# Reshaping a minibinder against a YceI family protein

The target is a YceI family protein from Bacteroidota.

Target sequence: MKNLKSIALALVVVLSTSSVTAQTKKINTTTSTIEWLAKKVTGKHNGTVNFKDGALIFKGKKLTGGTFTVDMPTLTSTDLTGEYLGKLNGHLKSEDFFSTEKFPTAKLVFKKIGTKSPNVYTVMADLTIKGITNPITFDMTVSGNTAATTFMVDRTKYDIKYNSKSFFESIGDKAIYDDFELKVNLKF

Starting binder sequence: QDFFGPATKEELEAMSIEVLEDQLEDLRAARKANEEEGDKKLEKLLSKQIAAHEARLREARREARRRQ

Predicted complex (target, then binder):
Amino acid sequence: MKNLKSIALALVVVLSTSSVTAQTKKINTTTSTIEWLAKKVTGKHNGTVNFKDGALIFKGKKLTGGTFTVDMPTLTSTDLTGEYLGKLNGHLKSEDFFSTEKFPTAKLVFKKIGTKSPNVYTVMADLTIKGITNPITFDMTVSGNTAATTFMVDRTKYDIKYNSKSFFESIGDKAIYDDFELKVNLKF
Amino acid sequence: QDFFGPATKEELEAMSIEVLEDQLEDLRAARKANEEEGDKKLEKLLSKQIAAHEARLREARREARRRQ
């Protein structure tokens, strides 16, 4: 009886330590979404961009890492149609904005992760756009095989400093918001 | 082409009814918020943009009814 209790305790300890392994869970790039929103004083443009790849890393049920690559040439608006959709997409892909031909990917890598509440993590990440890397912090909700987050990005930190000439002549250089919003839904 | 300036007639014609309605709501909220600031140049610009969106929305709704 004493030896059986000692064996059972040792077995429980060994099983507990051996069951905590890192698991890489790749996202489904077709069903995972990135929606963007860019505001100006008199309106907004919005659209999508696709993931090229990405993964979340878990130890058990705990989120411990993440890495994502964005396919920048897939950037498109959804608020205009026809010829003007093509013109807006061309402008956003130009050197005035994302320069997607020169910088065909953006990347986000989790650096530090804290638990905020059940299923909600505070994530500190490195975001790279146009070859420029800056830290960003956001909350992410993980539920089953899905994760969701919404956060703001200051475009001026990534050398995206376009100012409207027609607004400049009318109301000055602050008519276009520096922040753009990303709404991200992951399926993994 | 200045997609981040005031919307042109051509740009408005490239918007759906749903997009026009959403942008008009934002414009009206922006004009209301500007009432506290008292920026007369911005108020005039916002009112002009509201009127342009309203006119295009009326035309788009008539076009949609004729197609039905």

Every structure and outcome here reflects how a structure prediction model sees the interface, and none comes from a laboratory measurement.

## The edge of helix 3 and the end of helix 1

The first variant, K41→T in the binder's helix 3, leaves computed binding essentially unchanged. The lysine only grazes the target's S170, whereas threonine rests against it, and the binder's D2 gains a hydrogen bond to the backbone of target K165. Neither brings a net advantage, so the starting sequence remains the working design.

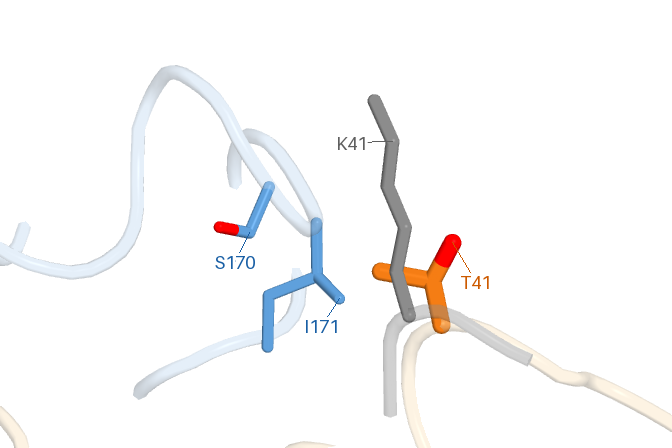
K41→T near the target's S170 and I171, with the old side chain gray, the new one orange and target residues blue. Only one of the repeated predictions is pictured each time, with dashes for its possible hydrogen bonds; the discussion ignores those that don't recur across predictions.

With A14→P in helix 1, computed binding goes down sharply. The alanine lies against the target's Y84 and uses its backbone to hydrogen-bond with target T81, while the proline variant has no reliable placement. Proline lacks an amide hydrogen and strains helices, so it probably distorts the backbone that meets T81. It is not kept.

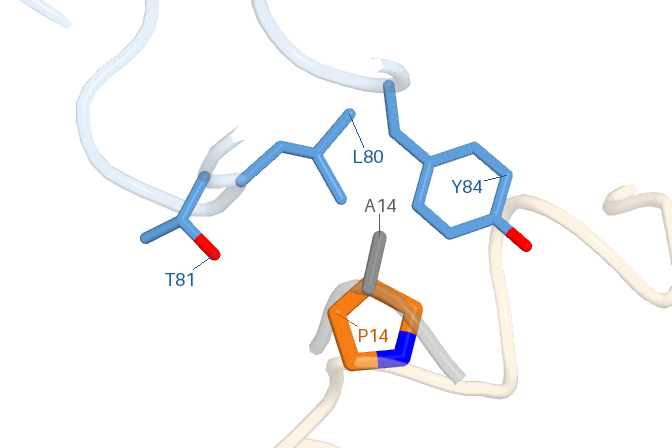
A14→P beside the target's L80, T81 and Y84.

## Around the target's T42

Q23→H/Q49→M is inferior by the score and is set aside. Q23, in helix 2, hydrogen-bonds to the backbone of the target's K44, and Q49, in helix 3, leans on target T42. Histidine may not reproduce glutamine's reach, and methionine removes a polar group, but the variant's position is too uncertain to tell which matters.

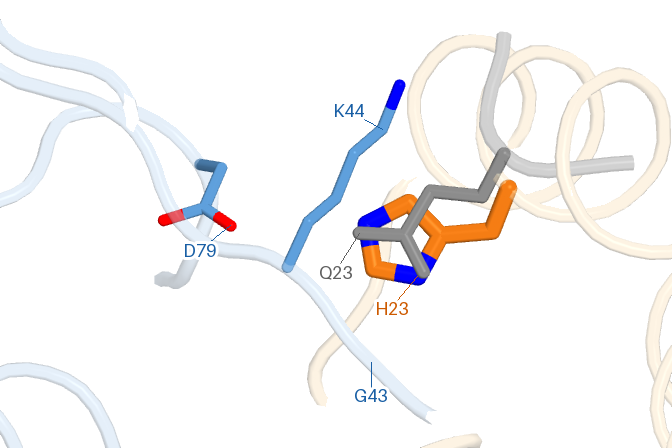
Q23→H with the target's G43, K44 and D79.

For P6→I/L45→V, computed binding goes down a long way. P6 in the binder's N-terminal loop and L45 in helix 3 both touch the target's F167, and L45 also reaches target T42. No dependable complex emerges. Losing proline may loosen the loop, and the shorter valine may leave a gap, so the working design retains both original residues.

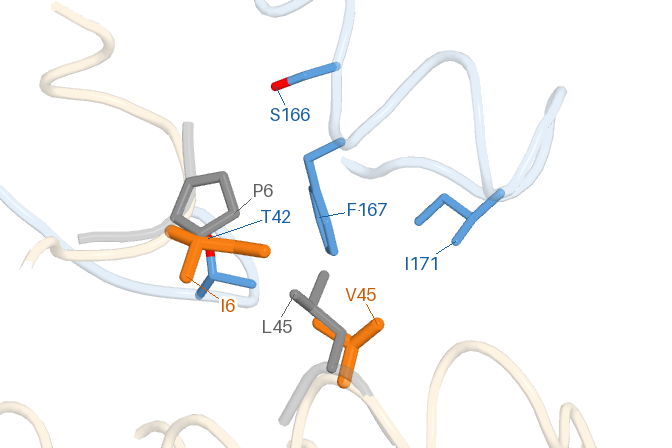
L45→V and P6→I among the target's T42, S166, F167 and I171.

## The N-terminal loop and the face of helix 1

The variant F3→G/V19→E/S47→D is far inferior by the score and is dropped. F3 nestles among the target's L80, Y84, K87 and L88, with its backbone hydrogen-bonded to target K40 and H45. V19, in helix 2, touches target D79, while S47, in helix 3, has no lasting contact. Glycine removes the aromatic ring, and glutamate puts a negative charge near an aspartate. Either could explain why the binder no longer finds a settled position.

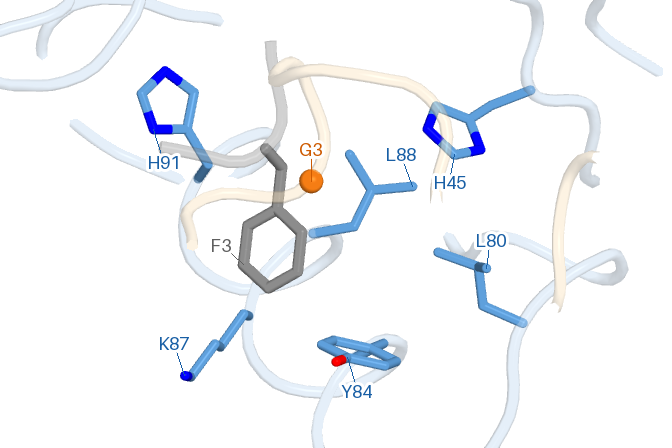
F3→G amid the target's H45, L80, Y84, K87, L88 and H91.

Computed binding also goes down steeply with E10→P/M15→Y, which is not kept. E10, in helix 1, lies on the target's Y84, and M15, in the following loop, on target L80. The model cannot place this variant with confidence. Proline could disrupt the helix, or the rigid tyrosine could fit poorly where methionine bends.

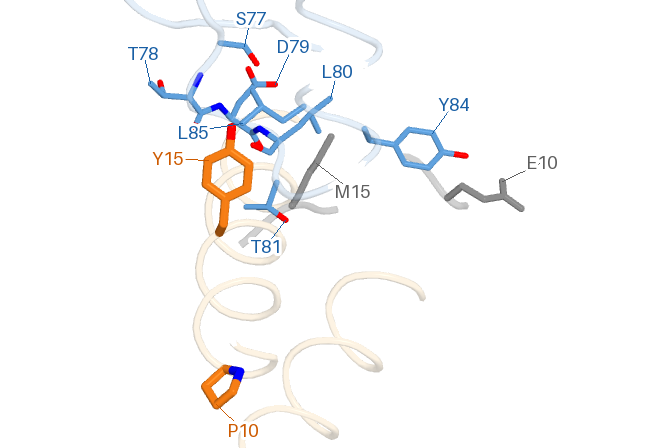
M15→Y and E10→P, laid onto the earlier design's pose, near the target's D79, L80, T81 and Y84.

E11→Q/L27→F proves much inferior by the score and is discarded. E11, in helix 1, forms a salt bridge with the target's K40 and touches target L80, while L27, in helix 2, meets target T42. Glutamine gives up the charge and phenylalanine may crowd T42, but without a trustworthy complex their effects cannot be separated.

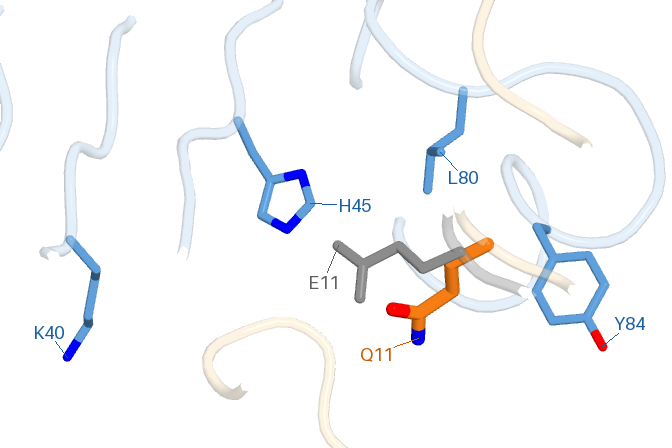
E11→Q with the target's K40, H45, L80 and Y84.

Under F3→A/P6→H/E11→K, computed binding goes down heavily. Alanine cannot fill the space F3 occupies by the target's L80 and L88, histidine replaces the proline against target F167, and lysine brings a like charge toward target K40. All are plausible reasons for the ill-defined complex, and the starting sequence is still the working design.

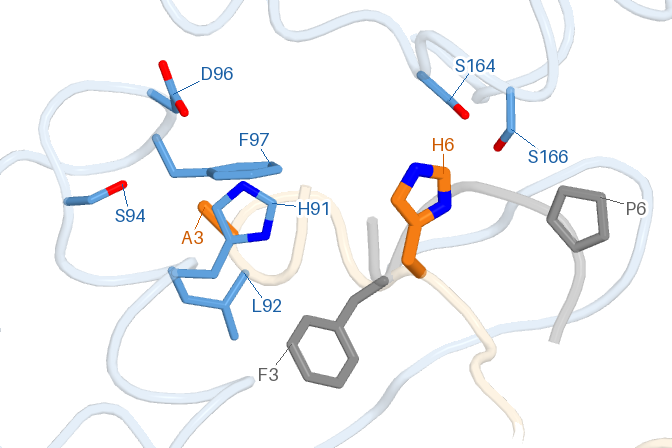
F3→A and P6→H, laid onto the earlier design's pose, with target residues including H91, L92, F97, S164 and S166.

## Helix 3 beside the target's V41

The single replacement L42→V is superior by the score and becomes the working design. Leucine sits against the target's V41 and I171, which valine only brushes, and the binder's D2 picks up a hydrogen bond to the backbone of target K165. Perhaps the smaller hydrophobic side chain lets the binder seat more comfortably. The contacts alone do not explain the gain, since the same D2 bond appeared with K41→T to no benefit.

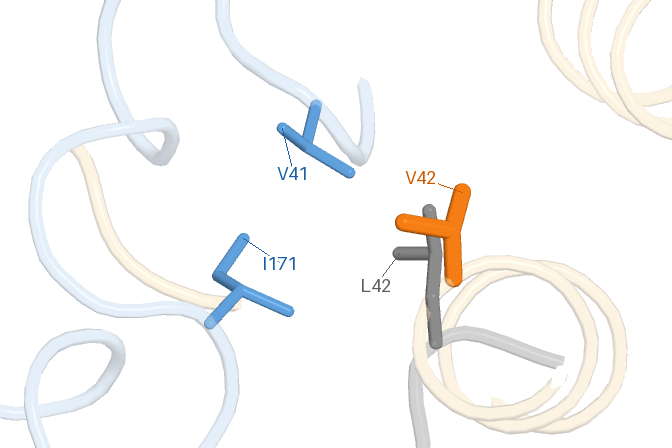
L42→V facing the target's V41 and I171.

## The N-terminal loop and the target's K39–K44 stretch

With D2→Q/F4→N, computed binding goes down markedly, and the pair is left behind. D2 hydrogen-bonds to the target's Y162, S164, K165 and S166, while F4 lodges among target K40, H45, L92, F97, Y162 and I176. The variant has no convincing placement. Glutamine is longer than aspartate and uncharged, and asparagine is a small, polar substitute for a ring in largely hydrophobic surroundings.

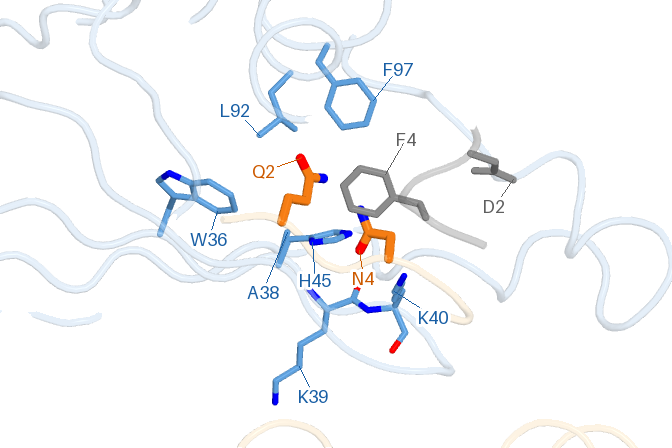
F4→N and D2→Q, laid onto the earlier design's pose, with target residues including A38, K40, H45, L92 and F97.

E10→K/D26→F/K41→T is superior by the score, and by a wide margin. In helix 2, D26 had a salt bridge with the target's K44, whereas phenylalanine spreads across target K39, G43 and K44. Glycine leaves room for a ring, and lysine stems offer nonpolar surface, which may outweigh an exposed ion pair. K10 keeps the contact with target Y84 despite its reversed charge, and T41 now rests on target I171.

K41→T made no difference alone in the starting design, which points toward the other replacements without singling out either. All three enter the working design.

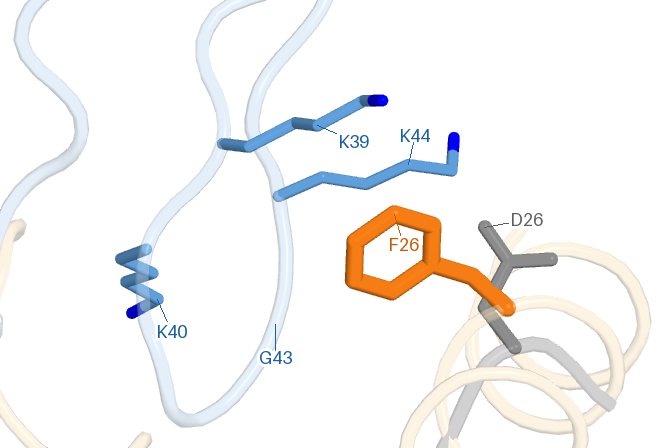
D26→F against the target's K39, K40, G43 and K44.

F4→N on its own sends computed binding far down. The phenylalanine's contacts with the target's H45, L92, F97, Y162 and I176 give way to a complex the model cannot resolve. Here the loss belongs to position 4, most likely because asparagine neither fills the pocket nor suits its nonpolar lining. This replacement could also account for the D2→Q/F4→N result, and F4 stays.

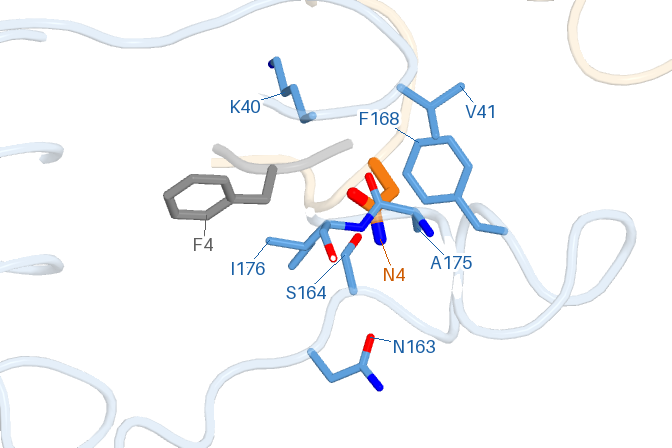
F4→N, laid onto the earlier design's pose, with target residues including K40, S164, F168, A175 and I176.

## The polar contacts and the junction of helices 1 and 2

D2→Y/A14→L comes out greatly inferior by the score and is not adopted. In the working design, D2 hydrogen-bonds to the target's Y162 and S164, and A14 meets target T81 and Y84. A bulky tyrosine is unlikely to mimic a compact carboxylate, and leucine may alter the seating of helix 1. The variant's placement is uncertain, so neither can be blamed alone.

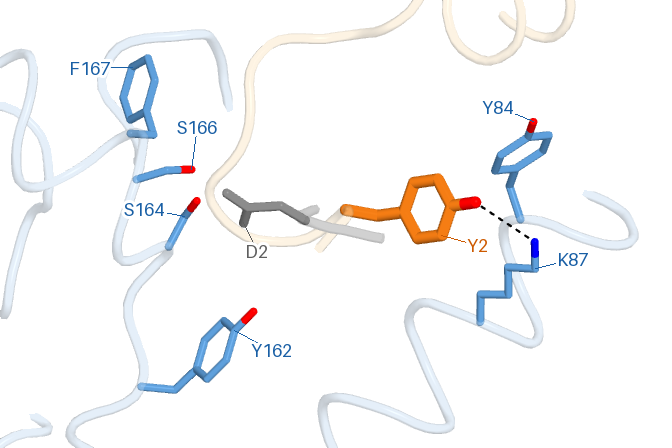
D2→Y with the target's Y84, K87, Y162, S164, S166 and F167.

Computed binding goes up with V19→A/T41→N, and both replacements join the working design. Alanine still touches the target's D79, as valine did, and generally suits a helix better. Asparagine gives up threonine's contact with target I171 and makes no steady one of its own. The binder's M15 also loses touch with target L80, and its L27 with target T42. The interface thins, so the contacts offer no clear reason for the gain.

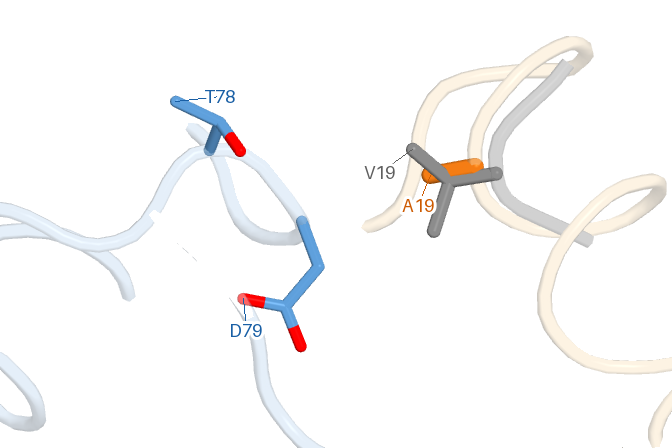
V19→A next to the target's T78 and D79.

E11→D/A14→F/F26→Y is about level by the score. The shorter D11 loses the salt bridge with the target's K40 and the contact with target L80, touching Y84 instead. F14 preserves the backbone hydrogen bonds to target T81 and lies on target E83 as well as Y84, while Y26 covers the same residues as F26. The binder's F4 also gains target L88, and its P6 and L45 gain target T42.

Gains and losses may cancel, and the working design is unchanged. Still, position 14 can evidently hold a large side chain, so bulk there is a poor explanation for the D2→Y/A14→L result.

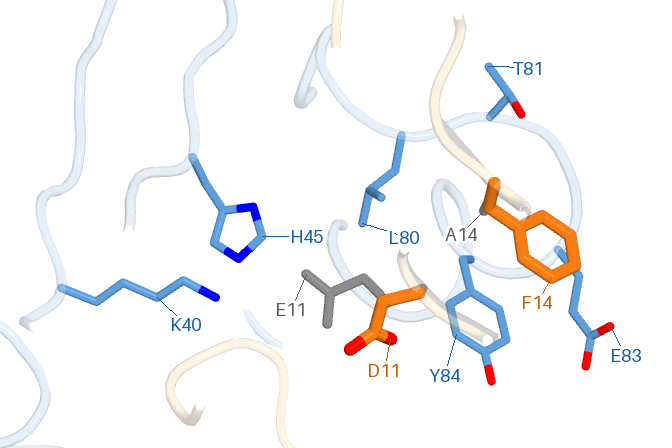
A14→F and E11→D with the target's K40, H45, L80, T81, E83 and Y84.

## The whole interface

The best design carries E10→K/V19→A/D26→F/K41→N/L42→V relative to the start. It is far superior to the starting binder by the score, and its interface is predicted with confidence.

Final binder sequence: QDFFGPATKKELEAMSIEALEDQLEFLRAARKANEEEGDKNVEKLLSKQIAAHEARLREARREARRRQ

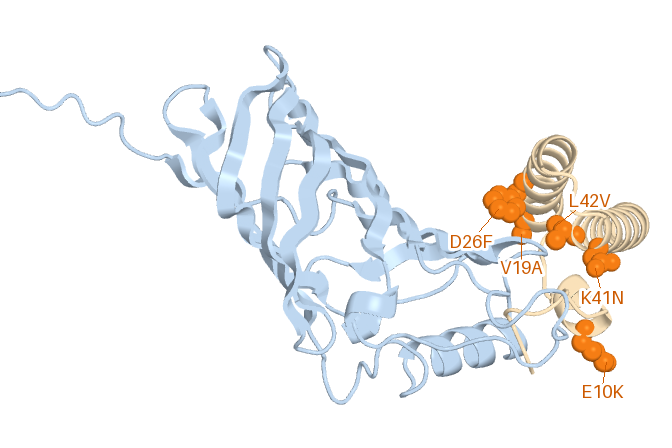
The whole final complex, with the target pale blue, the binder pale orange and the side chains that differ from the start as orange spheres.

The predictions favor an N-terminal loop anchored by aromatic rings. The firmest evidence is for the binder's F4, in the pocket lined by target L92, F97, Y162 and I176. F3 against target L80, Y84 and L88, D2 bonding to target Y162, S164 and S166, and P6 on target F167 also look worth keeping, although they were only replaced in combinations.

Along the helices, the predictions favor a backbone at binder position 14 that can hydrogen-bond to target T81, with alanine or phenylalanine accommodated. They favor an aromatic ring at 26 over target K39, G43 and K44, with lysine at 10 and alanine at 19, each supported only alongside other replacements. At 42, valine is preferred to leucine. Position 41 needs no steady contact, and the salt bridge from E11 to target K40 can be lost when other contacts form.

The clearest things to avoid are a small polar residue at binder position 4 and proline at 14. Stripping the ring from position 3, putting proline at 10, or disturbing P6, Q23, L45 and Q49 also accompanies lower computed binding, though their individual contributions remain unresolved.